# Tuning a minibinder against the arabinose operon regulatory protein

The starting design was a helical minibinder of 94 residues that laid its second and third helices against the arabinose operon regulatory protein of Enterobacteriaceae. All structures and binding outcomes here were computed by a structure prediction model, and none was measured.

Target sequence: MEAINESLHPPLDNRVRDACQYISDHLADSHFDIASVAQHVCLSPSRLSHLFRQQLGVSVLGWREDQRISQAKLLLSTTRMPIATVGRNVGFEDQLYFSRVFKKCTGASPSEFRAGL

Starting binder: MIDEKLYKKAEKKAKEEGVDLSDVELFLVAVLIGSLPKRIFINNLKDMIKSEEDYKKFKKVLESLKDLLNEEQKKNMEKMIKLIDKYYEKYIKQ

This is the structural model for those sequences.
Amino acid sequence: MEAINESLHPPLDNRVRDACQYISDHLADSHFDIASVAQHVCLSPSRLSHLFRQQLGVSVLGWREDQRISQAKLLLSTTRMPIATVGRNVGFEDQLYFSRVFKKCTGASPSEFRAGL
Amino acid sequence: MIDEKLYKKAEKKAKEEGVDLSDVELFLVAVLIGSLPKRIFINNLKDMIKSEEDYKKFKKVLESLKDLLNEEQKKNMEKMIKLIDKYYEKYIKQ
């Protein structure tokens, strides 16, 4: 029986919503940074970081990292792309850094994850 | 997961046209799974399509794969091809 509210969504500040949209639209962009997000929503980087964490419970870059890793999991499970190509497609320039972040977030290297270990 | 038959045809057609198979796979994930992969595909278009020749080759490969797709997947493929056409028209054609 589904008795749980599927959406426990606190009201988001429009600028946080806009920031998430901007991050999603540029998810694979390797030159993207907090200053760009802050400029897009007309906040200082400090104000954006505070508001974003206050409303979403994670940092701006942490949120983007989580989204990138989520997409990497999808590509690893559905394609035969080389590991370096998966990382690049989701916005990582360095395969070793990608593998390190992936393992930190998921508990397994990209190759271990693909193998089902 | 891209099934073996679709993968093998994609591999063959990509090789024939000189298209990067990983770009074809990215497109197929977008077609098969929907909204999240489309954002990744859109963000990568600038690296996939740099000329009219790239555009023509890539579309030729995609069109050759339609007969292995079900009706919902064909509909999704048509939507994604329209995004490629819009990108080409806006950024490549002039």

Binder L26, V29, I33, P37 and I40 covered a largely nonpolar surface formed by target L27, Q71, L74, L75 and M81. On one flank, binder E4, Y7 and E25 gathered around target R80. On the other, binder R39 made a salt bridge with target D25, while binder N43 and N44 hydrogen-bonded to the target backbone. Each mutant was built on, and compared with, the best design so far, called the reference.

## 1. I2V

Binder I2, in the N-terminal loop, grazed target T78 and T79. Following I2V, the complex showed greatly impaired predicted binding. Valine brushed only target T78, while binder L26 left target L75 and binder N44 left target N89. The local contacts hardly explain such a cost for one methyl group.

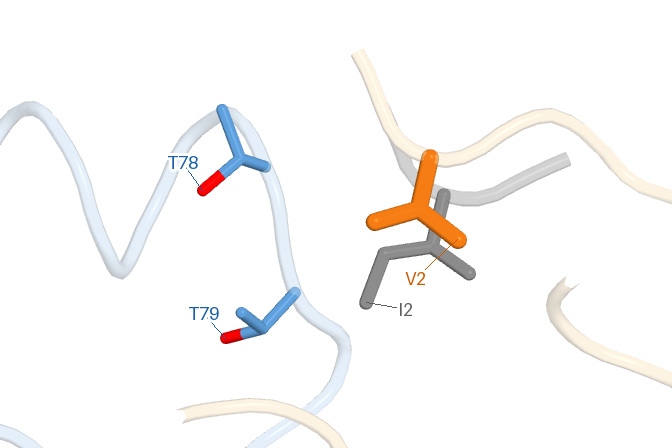
I2V beside target T78 and T79, with the old side chain gray, the new one orange and target residues blue. In every panel, a dashed line is a polar contact in that particular model; some don't hold up in repeat predictions, and the text doesn't count them.

## 2. P37L/S64G

Binder P37, in helix 3, rested on target L74; binder S64, in helix 4, had no regular partner. The predicted verdict was a gain, and this mutant became the reference. Leucine kept target L74 and binder V29 picked up target T79, although contacts with target L27 and L75 were shed. Leucine probably suited the nonpolar patch, but neither swap was tested alone.

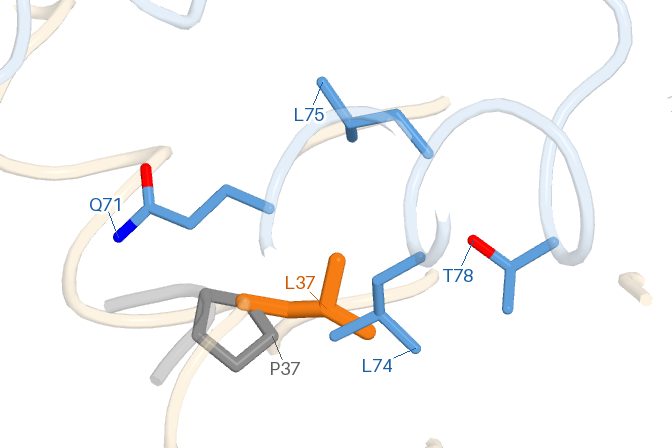
P37L near target Q71, L74, L75 and T78.

## 3. I2L/N44M

Binder I2 skimmed target T78 and R80, and binder N44, in helix 3, hydrogen-bonded to the backbone of target N89. For predicted binding, the pair was detrimental. Leucine gained a backbone hydrogen bond with target T78, but methionine found no lasting contact. Its side chain cannot replace the amide's hydrogen bond, which may have contributed.

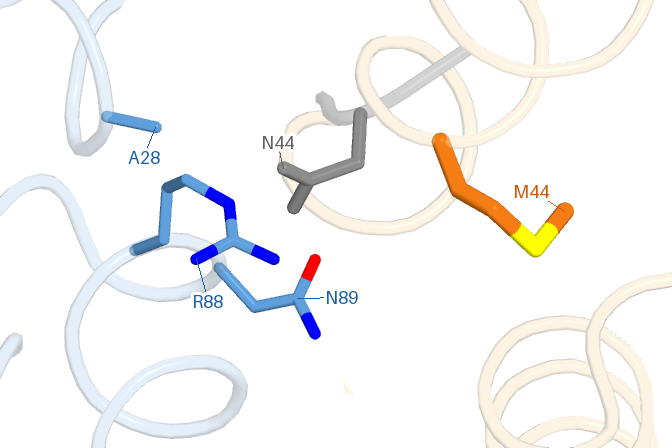
N44M near target A28, R88 and N89.

## 4. I40Y

Binder I40, in helix 3, sat against target Q71 and L75. With I40Y, the binder was predicted to hold the target far less firmly. Tyrosine traded target L75 for L27, and the hydrogen bond from binder N44 disappeared. The ring was probably too bulky to leave its neighbors seated.

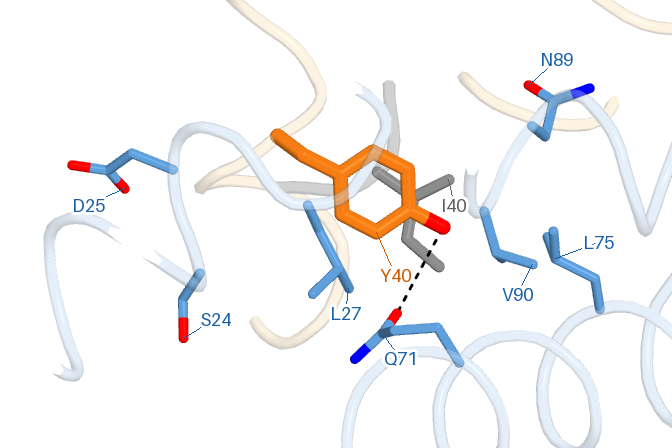
I40Y among target residues including L27, Q71, L75 and N89.

## 5. E25Q/N44F

Binder E25, in helix 2, lay against target T79 and R80 and hydrogen-bonded to the backbone of target R80 and M81; binder N44 held target N89. After both swaps, modelled binding was severely impaired. No reliable binding geometry emerged, so I can only suspect that disturbing polar anchors on both flanks was too much.

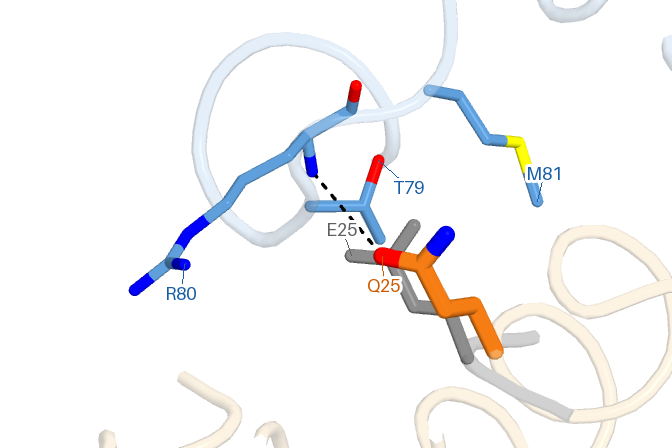
E25Q with target T79, R80 and M81.

## 6. L37V

Binder L37 leaned on target L74. The computed verdict on L37V was a large loss. Valine still reached that leucine, but packing shifted elsewhere and binder V29 lost target T79. A shorter, β-branched side chain may have seated helix 3 differently.

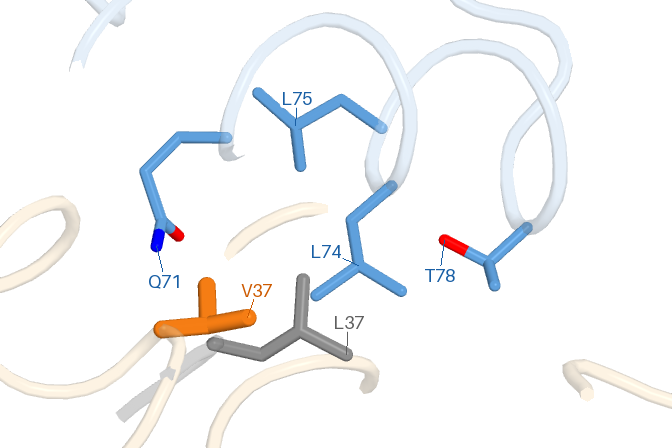
L37V near target Q71, L74, L75 and T78.

## 7. S22F

Binder S22, in helix 2, lightly touched target M81, P82 and T85. The swap was detrimental to predicted binding. Phenylalanine settled against target M81 and P82 with nothing lost elsewhere, so the contacts leave the setback unexplained.

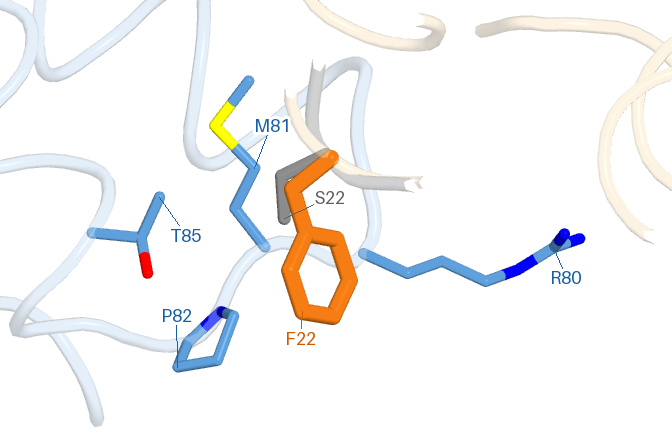
S22F beside target R80, M81, P82 and T85.

## 8. M1L/E25Q

The binder's N-terminal M1 rested on target T79, and binder E25 bonded to the backbone of target R80 and M81. With M1L/E25Q, the modelled binder held on less firmly. Leucine only grazed target S77 and T78, and glutamine lost the bond to target M81. Either change could have been responsible.

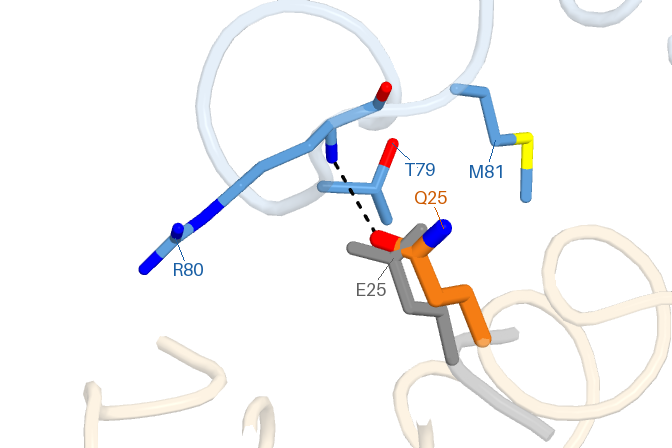
E25Q against target T79, R80 and M81.

## 9. K9L/V29Y

Binder K9, in helix 1, had no consistent target contact, whereas binder V29, in helix 2, nestled against target T78 and T79. Following these swaps, predicted binding fell sharply. The binder could not be placed with confidence. Crowding by tyrosine is plausible, though K9L cannot be excluded.

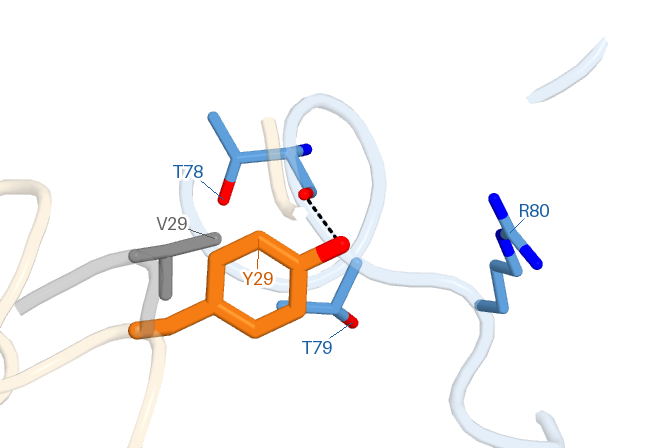
V29Y with target T78, T79 and R80.

## 10. L26V/R39K

Binder L26, in helix 2, brushed target L75, M81 and N89; binder R39, in helix 3, touched target S24 and paired with target D25. The predicted verdict was a heavy loss. No trustworthy arrangement remained to inspect. Both swaps preserved chemical character, so reach or shape may have mattered at one or both sites.

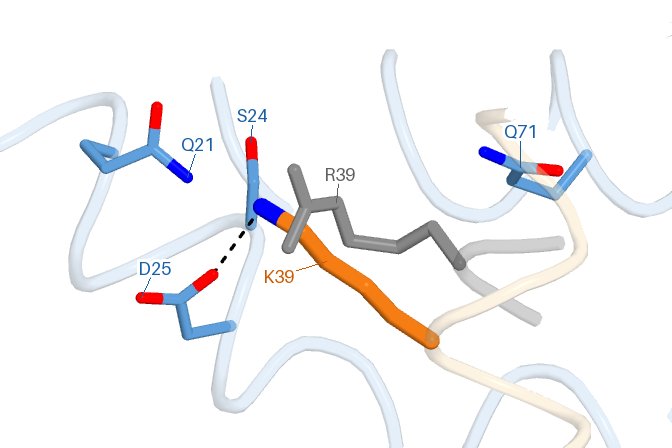
R39K with target Q21, S24, D25 and Q71.

## 11. D67P

Binder D67, in helix 4, lay away from the interface. For predicted binding, D67P was beneficial, and it joined the reference. Proline did not touch the target either, so contacts offer no explanation; it may have restrained the local backbone.

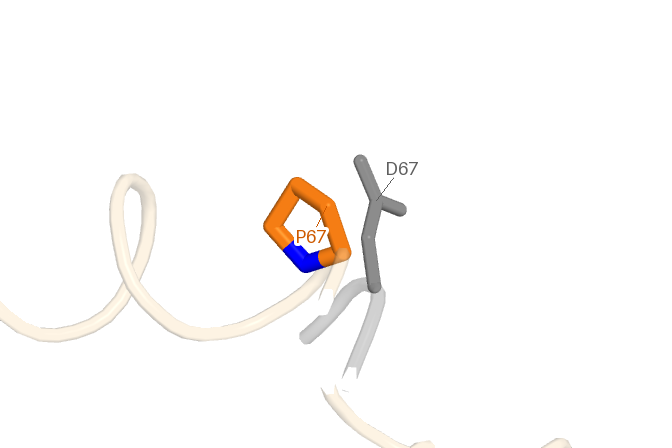
D67P, with no target residue close enough to draw.

## 12. Y91H

Binder Y91, in helix 5, was also remote from the target. With Y91H, the binder was predicted to hold about as firmly, and the reference stood. Histidine likewise found no partner, presumably leaving the interface undisturbed.

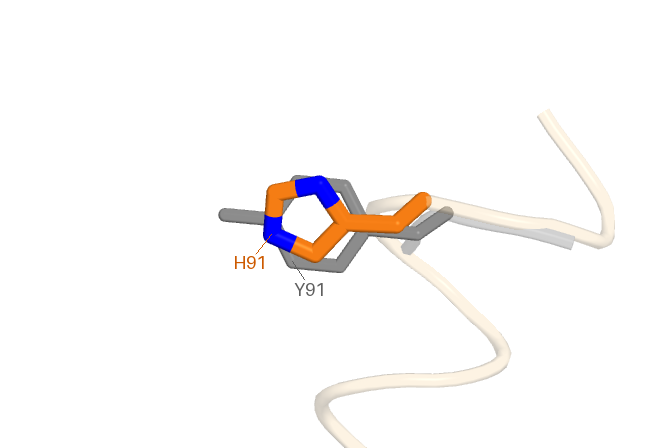
Y91H, with no target residue within drawing range.

## 13. L26N/R39L

In this reference, binder L26 lay on target M81 and binder R39 on target S24. After the swaps, the complex showed much poorer computed binding. Its geometry was uncertain. Placing an amide against methionine and removing a positive charge near target D25 are both plausible causes.

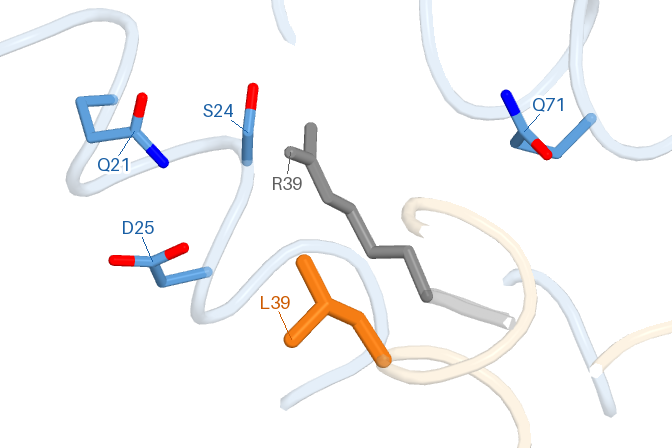
R39L with target Q21, S24, D25 and Q71.

## 14. L36E/Q73E

Binder L36, in helix 3, contacted target Q71 and L74; binder Q73, in helix 5, had no persistent partner. The modelled verdict was a gain, making this the reference. Binder E36 hydrogen-bonded to target Q71, while binder E73 stayed unengaged. A carboxylate is a good partner for glutamine's amide, but the credit cannot be divided between the swaps.

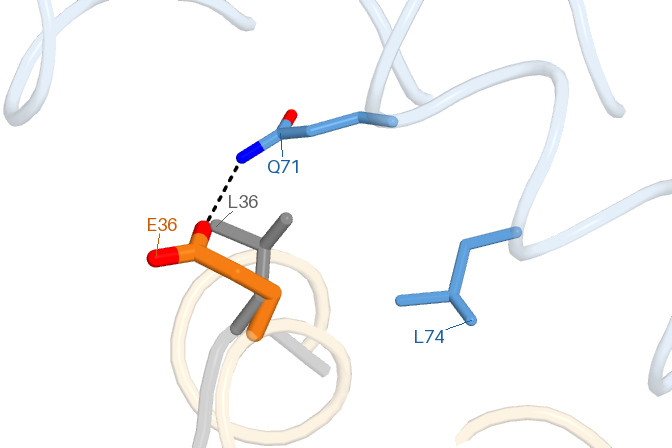
L36E beside target Q71 and L74.

## 15. E25V

Binder E25 still lay against target T79 and R80, bonding to the latter's backbone. E25V was detrimental to computed binding. Valine retained only target T79, and binder V29 lost target T78. This lone swap suggests that glutamate's reach and polar tip mattered.

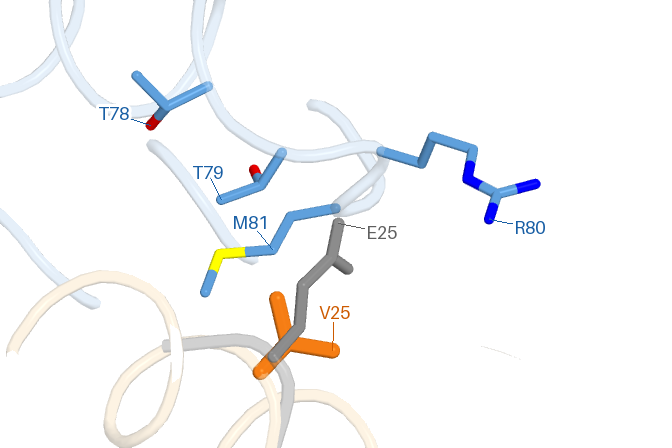
E25V near target T78, T79, R80 and M81.

## 16. S22T

Binder S22 remained in glancing contact with target M81, P82 and T85. With S22T, the predicted grip was about as firm, and serine was retained. Threonine pressed against target M81 and T85. As with phenylalanine, closer packing here brought no apparent benefit.

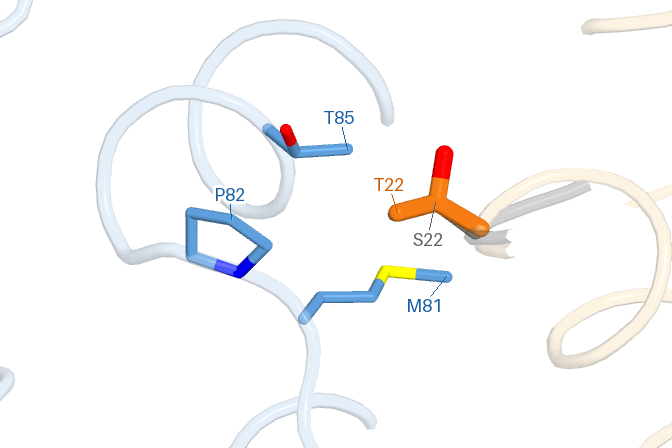
S22T beside target M81, P82 and T85.

## 17. S22Q/E25T

Binder S22 skirted target M81, P82 and T85, while binder E25 engaged target T79 and R80. Following both swaps, predicted binding was greatly impaired. Neither new residue kept a stable target contact. Losing glutamate probably contributed, as with E25V, but glutamine may have added to the cost.

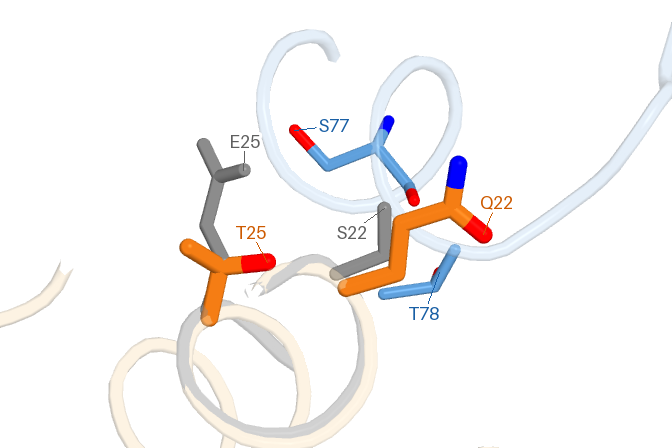
E25T and S22Q near target S77 and T78, with the old binder laid onto the new pose.

## The final design

The best design was mutant 14, carrying L36E/P37L/S64G/D67P/Q73E. Its predicted binding was far better than that of the starting design, and its interface was modelled with confidence.

Final binder: MIDEKLYKKAEKKAKEEGVDLSDVELFLVAVLIGSELKRIFINNLKDMIKSEEDYKKFKKVLEGLKPLLNEEEKKNMEKMIKLIDKYYEKYIKQ

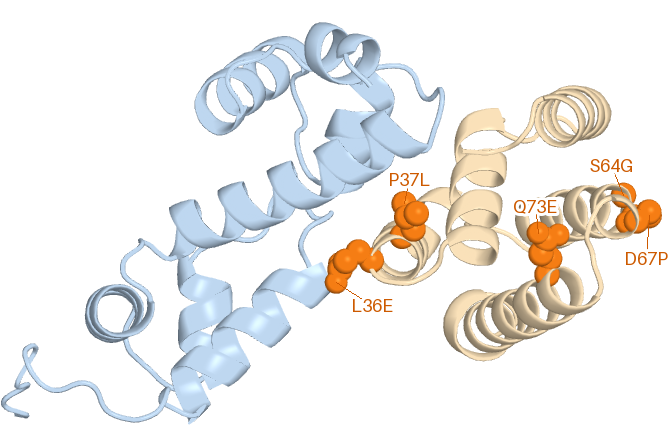
The final complex, with the target pale blue, the binder pale orange and side chains that differ from the start as orange spheres.

## What this target wants

The predictions favor an aliphatic center with closely matched side-chain sizes: binder L37 on target L74, and binder I40 on target Q71 and L75. Binder V29 on target T78 and T79, and binder L26 on target M81, also look worth keeping, though both were changed only in pairs.

Around that center they favor polar partners, most clearly binder E25 at the backbone of target R80. Paired swaps give more tentative support to binder E36 for target Q71, binder R39 for target D25, and binder N44 for the backbone of target N89.

On the binder, the predictions argue against aromatic rings at 22, 40 and possibly 29, against valine at 2, 25 or 37, and against giving up hydrogen bonds to the target backbone for nonpolar side chains.